# A Worked Example in Binder Design: A 70-Residue Minibinder for a Bacteroidota Thioesterase Domain

The target is a thioesterase domain-containing protein from Bacteroidota.

Target sequence: MSETKKTRTFEWANPLETAEKAKAMSGYDFLNGILKGTISRPPIAAALEFNPLAVEEGKVTFEFEPQEYHYNPIGSVHGGVISTLLDTAMGCALHSKLPQGTAYTTLELKVNFTKAVTDRCGKMKAEGRIIHLGKSIALVEADLKDDQGKLYAHSVSTCMILKF

Starting binder sequence: GSFAPGYTAKEIAAIRAAFNRVKLISDDLELVGDAVFELITEYKAAGKTDWTIEEFVQESFKRYPELKAQ

Structure prediction before any mutation:
Amino acid sequence: MSETKKTRTFEWANPLETAEKAKAMSGYDFLNGILKGTISRPPIAAALEFNPLAVEEGKVTFEFEPQEYHYNPIGSVHGGVISTLLDTAMGCALHSKLPQGTAYTTLELKVNFTKAVTDRCGKMKAEGRIIHLGKSIALVEADLKDDQGKLYAHSVSTCMILKF
Amino acid sequence: GSFAPGYTAKEIAAIRAAFNRVKLISDDLELVGDAVFELITEYKAAGKTDWTIEEFVQESFKRYPELKAQ
Repeated sequence: MSETKKTRTFEWANPLETAEKAKAMSGYDFLNGILKGTISRPPIAAALEFNPLAVEEGKVTFEFEPQEYHYNPIGSVHGGVISTLLDTAMGCALHSKLPQGTAYTTLELKVNFTKAVTDRCGKMKAEGRIIHLGKSIALVEADLKDDQGKLYAHSVSTCMILKF
Repeated sequence: GSFAPGYTAKEIAAIRAAFNRVKLISDDLELVGDAVFELITEYKAAGKTDWTIEEFVQESFKRYPELKAQ
């Protein structure tokens, strides 16, 4: 007998239209637009199902609830999903400090997986924080914790600050 | 991740490659970042797209000799 298949449906807005809105705003205002629901999240956030929970200058927190469709074959959330979530939290933490006309790109990403993430973890928080904000370079970190504050992953990244 | 209006995917990839190569030589992350930022910005303004990573590294050292100071 063939396996029973499971289905998940999601939708996303045109990312180019969202980017045009972002060009006209500070990073802080753009991220708050996503938090409030007046601006659509990037398609990757829709695909992996994570949302901003709090936006502060230099610190941005995302909510993530692990699901079976995030799993690798051994029954835990794929390290790539965790890495994407933390990369997003770190990039947004930097973006929250950037004025209109300033851009960024991640140059390096390192993730340490400290505990397996499963759908039994419940709601989790990915908090990104600026470590160092220089002229052309920023260092950022993030962690993934459950509602009891237990650490599941930690990451660092180096970002370049650009002008447009 | 990236939010980089006005930059193509090819340009972002080049920035990352240049950074990672220059960084192998210097522990001063801010100096490496400044060297990469200055050159990439200059090349983009000039419309220069024909540089190689080796040429970029050599120009970085020429402009920022302190990159080799340990």

Every structure and every binding outcome described here is computed; none has been measured.

## Trial 1: p.Tyr7Gln and p.Phe19Asn

Together, p.Tyr7Gln and p.Phe19Asn are predicted to render the binder much less potent at binding the target, so the parent sequence stays as it is. In the parent sequence, Tyr7, in the binder's N-terminal loop, packs against the target's Leu162 and its side chain hydrogen-bonds to the backbone of Lys163. Phe19, on helix 1, lies against the target's Leu107, Ile137 and Thr158. With both substitutions, the model no longer places either side chain dependably. A likely reason is that two aromatic groups give way to smaller, polar amides on a largely nonpolar surface. The trial cannot divide the loss between them.

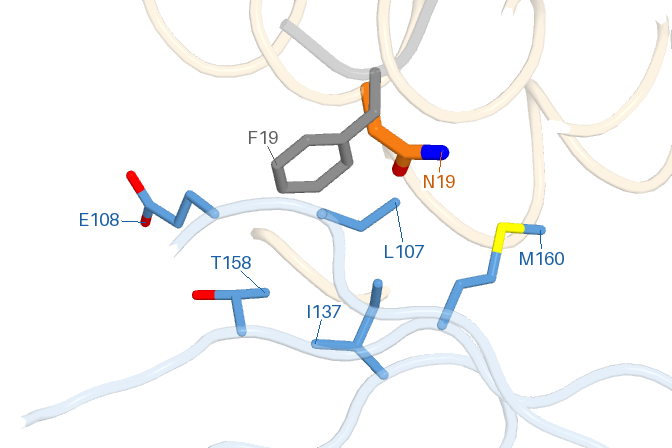
p.Phe19Asn in close-up, with the old side chain in gray, the new one in orange and the target's Leu107, Glu108, Ile137, Thr158 and Met160 in blue. Dashes in these pictures mark polar contacts in a single prediction; a bond that most other predictions lack is treated as absent in the text.

## Trial 2: p.Phe3His

If the binder is given p.Phe3His, it will likely bind the target worse, and the parent sequence is kept. Phe3 sits in the N-terminal loop, where its side chain packs against the target's Ala22, Lys23, His95, Tyr104 and Phe164. His3 keeps the backbone-to-backbone hydrogen bond with Tyr104 but packs only on His95 and Tyr104. Because this is a single substitution, the predicted loss belongs to it. Histidine is also aromatic, but it is smaller and more polar, which may explain why it fills this nonpolar site less well.

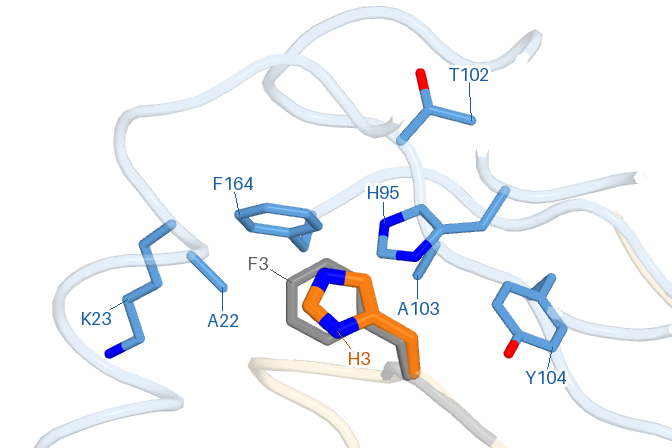
p.Phe3His in close-up, with the target's Ala22, Lys23, His95, Thr102, Ala103, Tyr104 and Phe164.

## Trial 3: p.Glu30Arg and p.Phe37Arg

Predicted affinity for the target after p.Glu30Arg and p.Phe37Arg is improved, and the pair is carried forward into a new parent sequence. Both positions are on helix 2. Glu30 hydrogen-bonds to the target's His132; Arg30 has no steady contact. Phe37 packs on the target's Ser136 and Leu162. Arg37 packs on Ser136 and Met160 instead, and its side chain hydrogen-bonds to the backbone of Ile161. It also lies near Lys135, a like charge that would be expected to count against it. Arginine's long, flexible chain may let it pack and hydrogen-bond at once, though the gain cannot be assigned to position 37 alone.

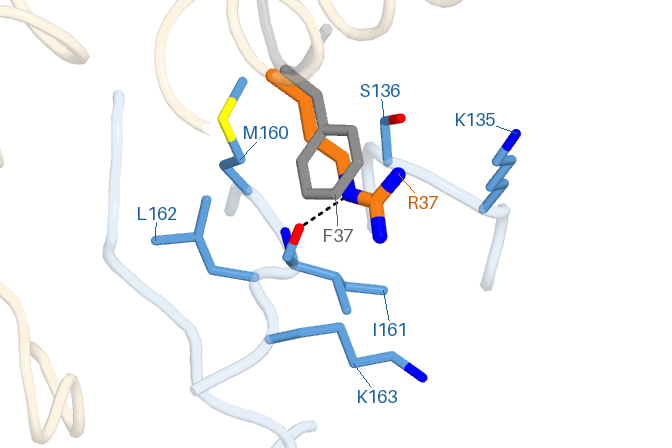
p.Phe37Arg in close-up, with the target's Lys135, Ser136, Met160, Ile161, Leu162 and Lys163.

## Trial 4: p.Pro5Leu and p.Tyr7His

On a quick pass, p.Pro5Leu and p.Tyr7His together seem to hurt predicted binding, and the parent sequence stands. Pro5, in the N-terminal loop, packs on the target's Lys23 and Phe164; Leu5 reaches Ala19 and Ala22 as well. His7 still packs on the target's Leu162 but lacks Tyr7's hydrogen bond to the backbone of Lys163. Elsewhere, the binder's Phe3 moves from the target's Phe164 to its Phe30, and two helix 1 contacts disappear: Ile15 with Met160 and Arg16 with Leu107. The wider reach of Leu5 evidently does not make up for these changes, but neither substitution can be blamed separately.

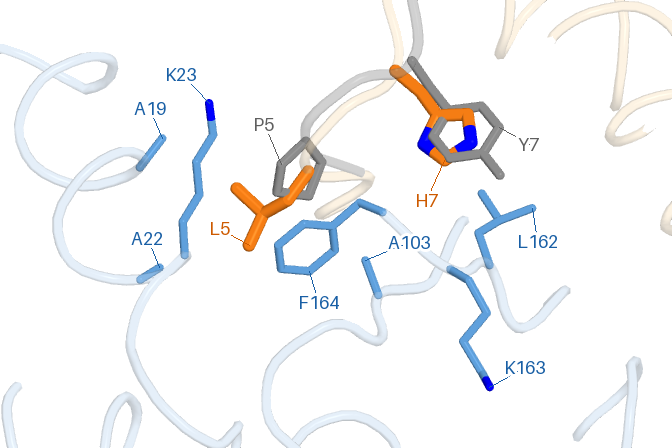
p.Pro5Leu and p.Tyr7His in close-up, with the target's Ala19, Ala22, Lys23, Ala103, Leu162, Lys163 and Phe164.

## Trial 5: p.Pro5Gly and p.Arg16His

The pair p.Pro5Gly and p.Arg16His is predicted to render the binder neither more nor less potent at binding the target, and the parent sequence is retained. Gly5, with no side chain to speak of, only grazes the target's Lys23, Ala103 and Phe164. On helix 1, His16 keeps Arg16's hydrogen bonds to Thr105 and to the backbone of Thr106 but loses the packing on Leu107. Phe3 and Tyr7 pick up some contacts with the target, while Ile15 and Phe19 lose some. These shifts may roughly cancel, and a pair can also hide opposite effects.

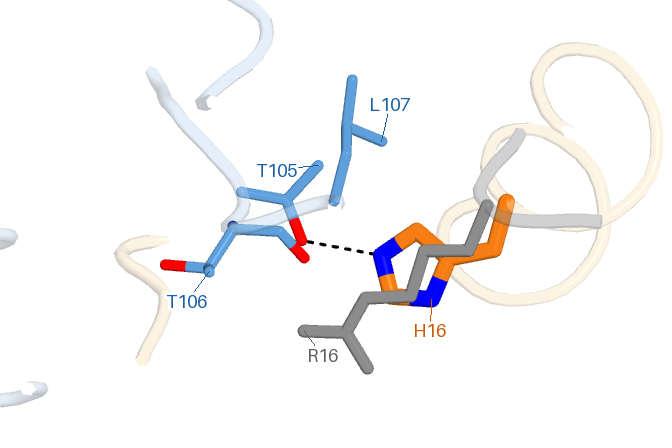
p.Arg16His in close-up, with the target's Thr105, Thr106 and Leu107.

## Trial 6: p.Leu24Glu and p.Leu29Lys

If the binder is given p.Leu24Glu and p.Leu29Lys, it will likely bind the target better, and both substitutions enter the parent sequence. Position 24, on helix 1, has no steady target contact before or after. Leu29, on helix 2, packs on the target's Leu139. Lys29 instead forms a salt bridge with Glu108 and a hydrogen bond to Thr158. The attraction of opposite charges offers a plausible reason for the gain, but p.Leu24Glu may contribute in a way the contacts do not show.

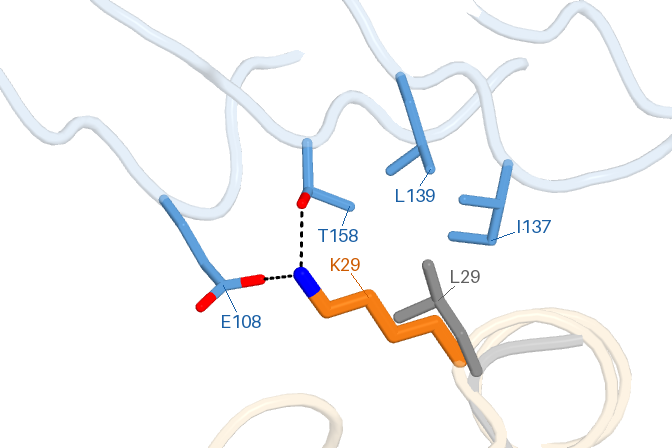
p.Leu29Lys in close-up, with the target's Glu108, Ile137, Leu139 and Thr158.

## Trial 7: p.Lys29Val and p.Arg30Tyr

Predicted affinity for the target after p.Lys29Val and p.Arg30Tyr is reduced, leaving the parent sequence unchanged. Val29 gives up the salt bridge with the target's Glu108 and the hydrogen bond to Thr158, and merely brushes Ile137. Next to it, Tyr30 packs on His132 and Ile137, which Arg30 only skims. Arg37 also stops packing on the target's Met160. An uncharged side chain cannot answer Glu108, so the lost salt bridge may outweigh the new aromatic packing, though the two substitutions are not separated.

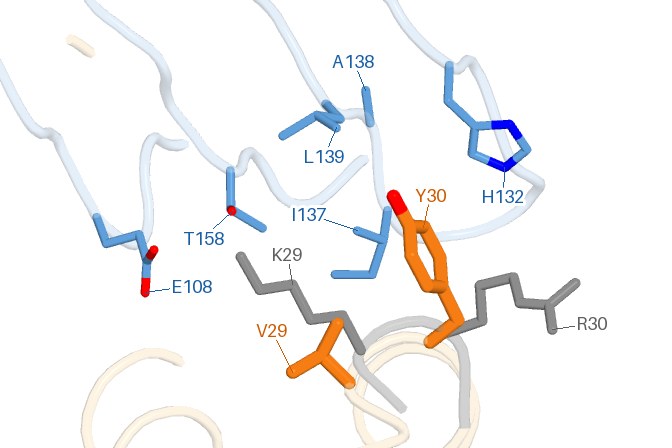
p.Lys29Val and p.Arg30Tyr in close-up, with the target's Glu108, His132, Ile137, Ala138, Leu139 and Thr158.

## Trial 8: p.Pro5Leu and p.Ile12Ala

On a quick pass, p.Pro5Leu and p.Ile12Ala seem to hurt predicted binding, so the parent sequence is kept. Leu5 again gains packing, here on the target's Ala19, Ala22 and Ala103 in addition to Lys23 and Phe164. On helix 1, Ile12 packs on the target's Thr105, whereas Ala12 scarcely reaches it. Phe3 once more exchanges Phe164 for Phe30 on the target. The shorter alanine leaves less surface to bury, which may contribute, but so may the rearranged loop.

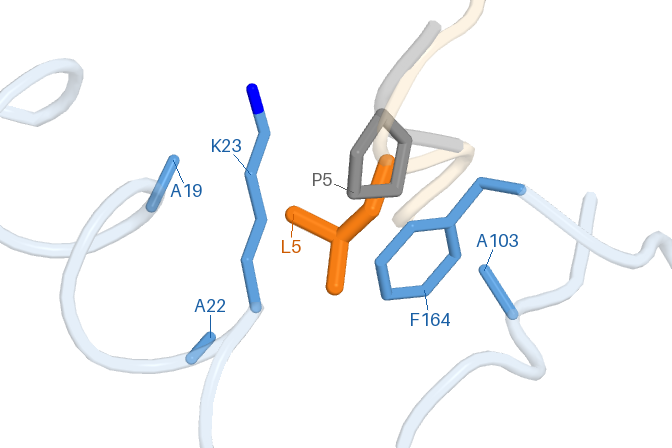
p.Pro5Leu in close-up, with the target's Ala19, Ala22, Lys23, Ala103 and Phe164.

## Trial 9: p.Pro65Asp

The substitution p.Pro65Asp is predicted to render the binder more potent at binding the target, and it joins the parent sequence. Position 65 is on helix 3, and neither proline nor aspartate has a steady contact with the target there. The only recorded change is a loss elsewhere: Lys29 no longer hydrogen-bonds to the target's Thr158, though its salt bridge with Glu108 remains. The contacts therefore do not explain the gain.

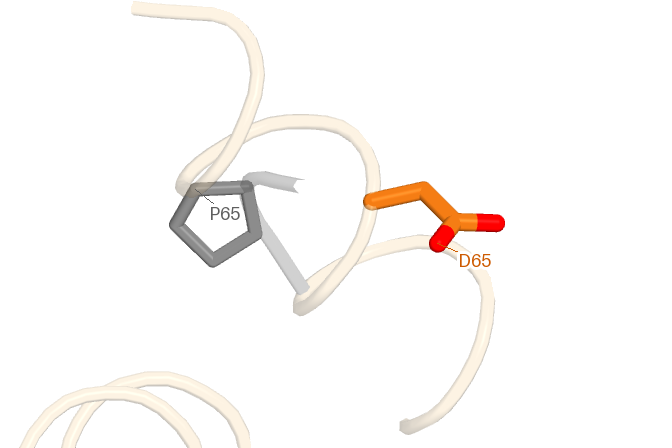
p.Pro65Asp in close-up, with no target residue near enough to be drawn.

## Trial 10: p.Ser2Gly and p.Lys23Gly

If the binder is given p.Ser2Gly and p.Lys23Gly, it will likely bind the target worse, and the parent sequence remains in place. Ser2, in the N-terminal loop, hydrogen-bonds to and packs on the target's Thr105; Gly2 makes only slight contact with Tyr104 and Thr105. On helix 1, the binder's Lys23 forms a salt bridge with the target's Glu108, and Gly23 touches nothing steadily. The nearby Asn20 also loses its hydrogen bond to the backbone of Leu107. Removing a charge that faces an opposite charge is a reasonable suspect, but the two glycines are tested only together.

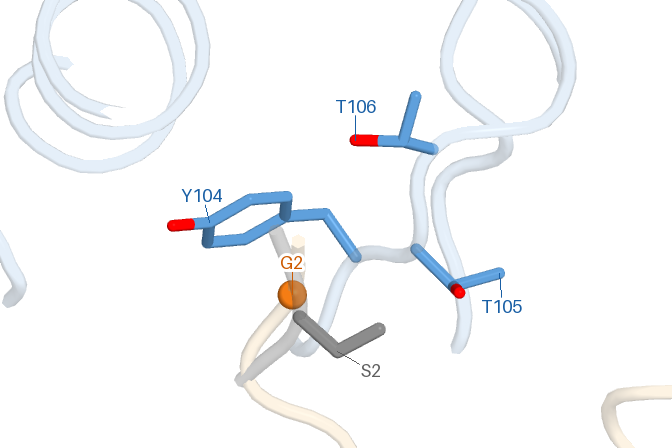
p.Ser2Gly in close-up, with the target's Tyr104, Thr105 and Thr106.

## Trial 11: p.Ile15Thr and p.Lys29Asn

Predicted affinity for the target after p.Ile15Thr and p.Lys29Asn is reduced, and the parent sequence holds. Ile15, on helix 1, packs on the target's Met160 and Leu162; Thr15 keeps only Met160. Asn29 loses the salt bridge with Glu108 and lightly touches Ile137. Phe19 and the binder's Lys23 stop packing on Glu108 as well. Threonine is more polar than isoleucine and asparagine carries no charge, so either change could plausibly weaken the interface.

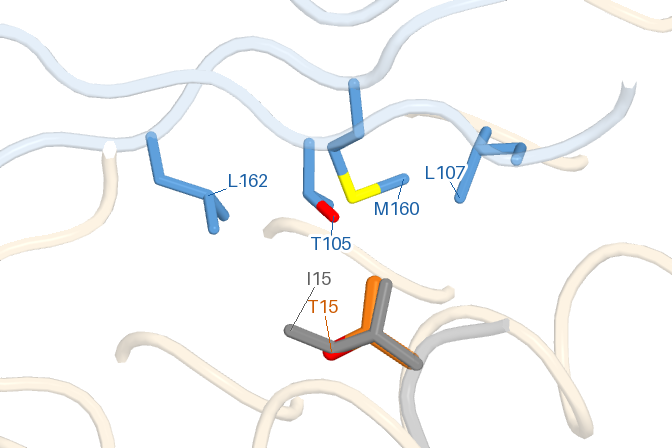
p.Ile15Thr in close-up, with the target's Thr105, Leu107, Met160 and Leu162.

## Trial 12: p.Phe3Ile and p.Arg37Tyr

On a quick pass, p.Phe3Ile and p.Arg37Tyr seem to hurt predicted binding, and neither is carried forward. Ile3 keeps the backbone pairing with the target's Tyr104 and packs on His95 and Tyr104, but it loses Ala22 and Phe164. Tyr37 packs on Met160 and Leu162, and its side chain hydrogen-bonds to the backbone of Lys163. It gives up Arg37's hydrogen bonds to the backbones of Lys135 and Ile161. Isoleucine is nonpolar but smaller than phenylalanine, which may leave the loop site underfilled; the share due to position 37 is unknown.

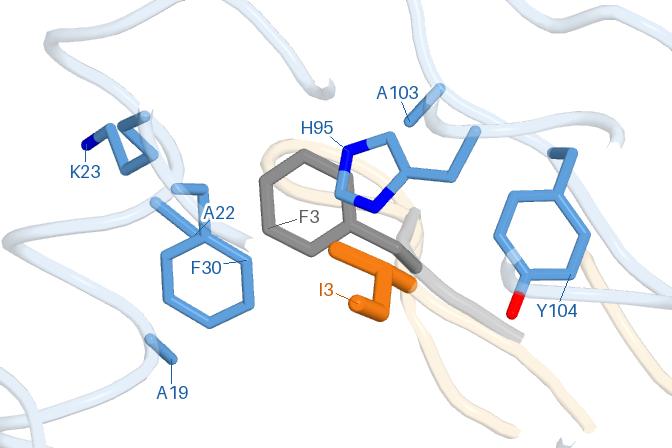
p.Phe3Ile in close-up, with the target's Ala19, Ala22, Lys23, Phe30, His95, Ala103 and Tyr104.

## Trial 13: p.Lys29Leu and p.Arg37Asn

Together, p.Lys29Leu and p.Arg37Asn are predicted to render the binder less potent at binding the target, so the parent sequence persists. Leu29 has no salt bridge with the target's Glu108 and just brushes Ile137. Asn37 hydrogen-bonds to Ser136 and to the backbone of Ile161 and packs on Met160, but it loses the contacts with Lys135. Phe19 and the binder's Lys23 again cease packing on Glu108. The missing positive charge at position 29 is a plausible cause, with the shorter side chain at 37 another.

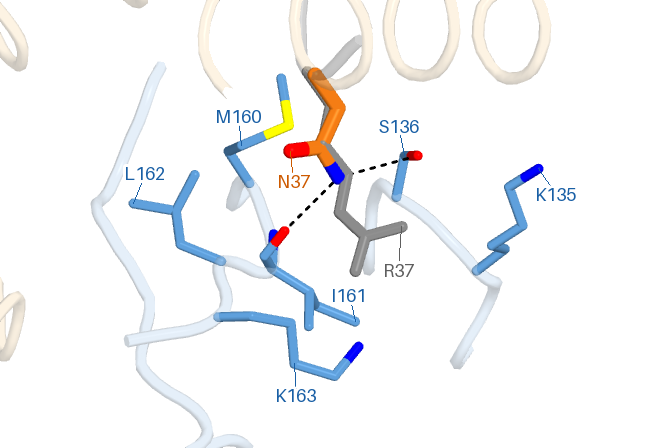
p.Arg37Asn in close-up, with the target's Lys135, Ser136, Met160, Ile161, Leu162 and Lys163.

## Trial 14: p.Phe3Asp

If the binder is given p.Phe3Asp, it will likely bind the target worse, and Phe3 stays in the parent sequence. Asp3 retains the backbone pairing with the target's Tyr104, packs on that residue and gains a hydrogen bond to His95. It no longer packs on Ala22 or Phe164. A small, charged side chain is probably a poor substitute for a large nonpolar one here, and the new hydrogen bond does not appear to compensate.

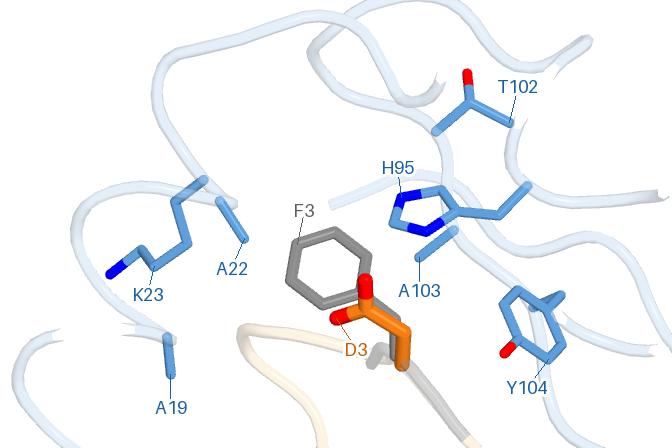
p.Phe3Asp in close-up, with the target's Ala19, Ala22, Lys23, His95, Thr102, Ala103 and Tyr104.

## Trial 15: p.Ser2Tyr and p.Arg37Ser

Predicted affinity for the target after p.Ser2Tyr and p.Arg37Ser is reduced, and the parent sequence is not altered. Tyr2 still packs on the target's Thr105 but loses Ser2's hydrogen bond to it. Ser37 is left with faint contact to Ser136, Met160 and Ile161, without Arg37's hydrogen bonds. Phe3 also loses its packing on the target's Phe164. Serine is probably too short to replace arginine's reach, although the effect of Tyr2 is not isolated.

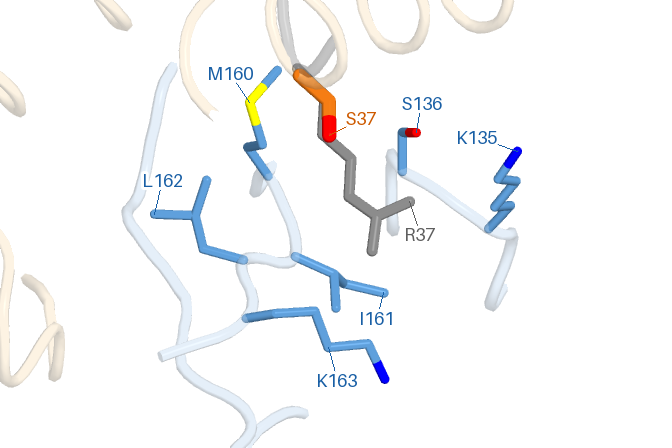
p.Arg37Ser in close-up, with the target's Lys135, Ser136, Met160, Ile161, Leu162 and Lys163.

## Trial 16: p.Asp34Asn

On a quick pass, p.Asp34Asn seems neutral for predicted binding, and the parent sequence keeps Asp34. This helix 2 residue hydrogen-bonds to the target's Ser136 in either form, and Tyr7 gains packing on Lys163. Asparagine is close to aspartate in size but uncharged, so the charge itself seems to matter little here.

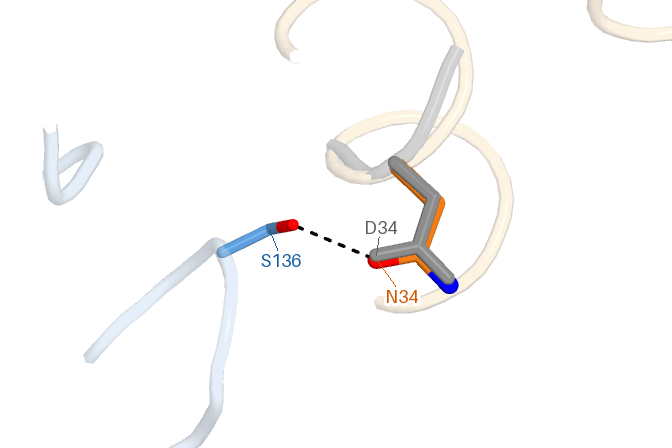
p.Asp34Asn in close-up, with the target's Ser136.

## Trial 17: p.Arg16Ile

The substitution p.Arg16Ile is predicted to render the binder neither more nor less potent at binding the target, and Arg16 is retained. Arg16 hydrogen-bonds to the target's Thr105 and to the backbone of Thr106, and it packs on Leu107. Ile16 has no hydrogen bonds and only light contact with all three. The arginine's contacts, though numerous, therefore seem to add little net predicted affinity.

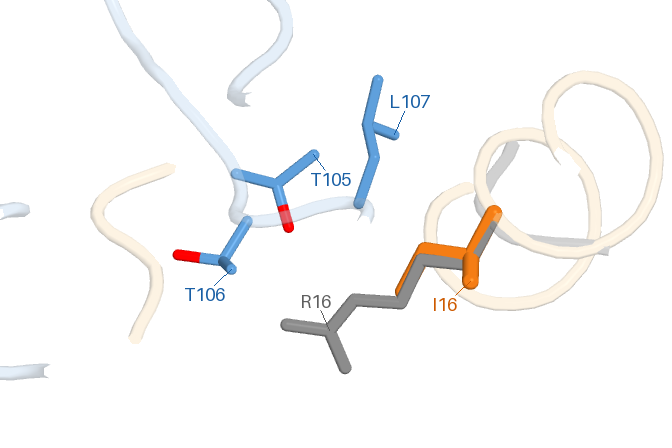
p.Arg16Ile in close-up, with the target's Thr105, Thr106 and Leu107.

## Trial 18: p.Lys29Leu and p.Arg30Glu

If the binder is given p.Lys29Leu and p.Arg30Glu, it will likely bind the target worse, and the parent sequence stands. Glu30 hydrogen-bonds to the target's His132 and to the backbone of Ser136, and packs on Gly134 and Ile137, far more than Arg30 manages. Leu29, however, loses the salt bridge with Glu108, and Phe19 and the binder's Lys23 no longer pack on that residue. Arg37 also leaves Met160. Losing the charge pair may cost more than Glu30's contacts return, but the trial does not isolate either substitution.

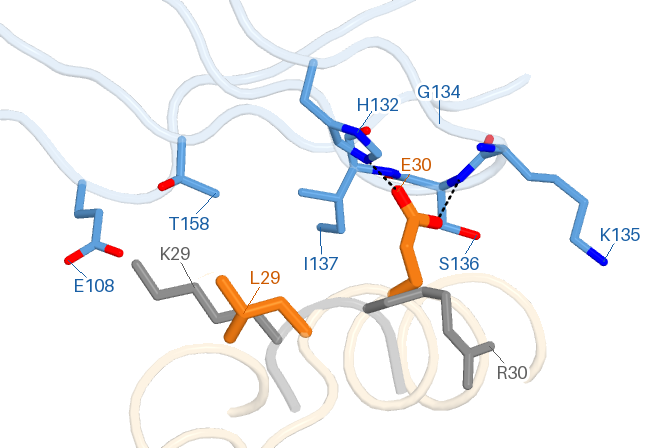
p.Lys29Leu and p.Arg30Glu in close-up, with the target's Glu108, His132, Gly134, Lys135, Ser136, Ile137 and Thr158.

## The Final Design

The best design is the parent sequence from Trial 9. It carries p.Leu24Glu, p.Leu29Lys, p.Glu30Arg, p.Phe37Arg and p.Pro65Asp, and its predicted binding is far better than that of the starting binder.

Final binder sequence: GSFAPGYTAKEIAAIRAAFNRVKEISDDKRLVGDAVRELITEYKAAGKTDWTIEEFVQESFKRYDELKAQ

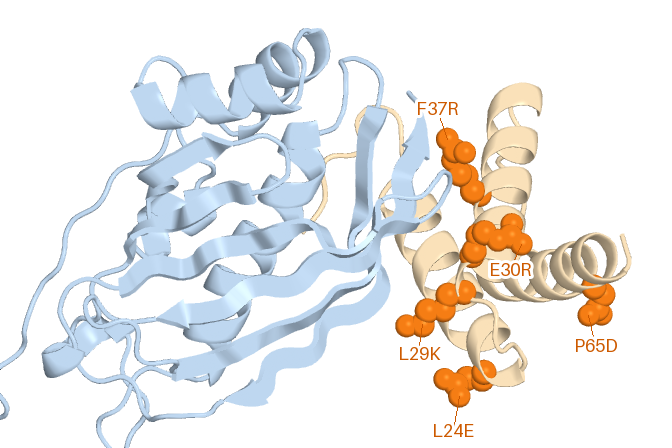
The whole final complex, with the target in pale blue, the binder in pale orange and the side chains that differ from the start as orange spheres.

## What This Target Wants from a Binder

The clearest lesson concerns position 3. The predictions favor a large, nonpolar aromatic there, against the target's Ala22, His95, Tyr104 and Phe164. Histidine and aspartate each fare worse alone, and isoleucine fares worse in a pair.

At position 29, they favor a positive charge facing Glu108. Lysine arrives in an improved pair, and every pair that replaces it with valine, asparagine or leucine does worse. Binder Lys23 meets the same glutamate, and its one replacement, by glycine, also falls in a losing pair. At position 37, arginine is favored over tyrosine, asparagine and serine, again only on evidence from pairs.

Tyr7, Ile12, Ile15 and Phe19 are best kept as nonpolar or aromatic contacts, since each pair that trims one or makes it more polar loses predicted affinity. Leucine at position 5 is best avoided for now: it appears in two losing pairs despite its added packing.

Positions 16 and 34 tolerate change, so they offer room for other design needs. Finally, p.Pro65Asp helps without touching the target, and Arg16 can lose its hydrogen bonds at no predicted cost. Counting contacts is therefore not enough to judge a substitution.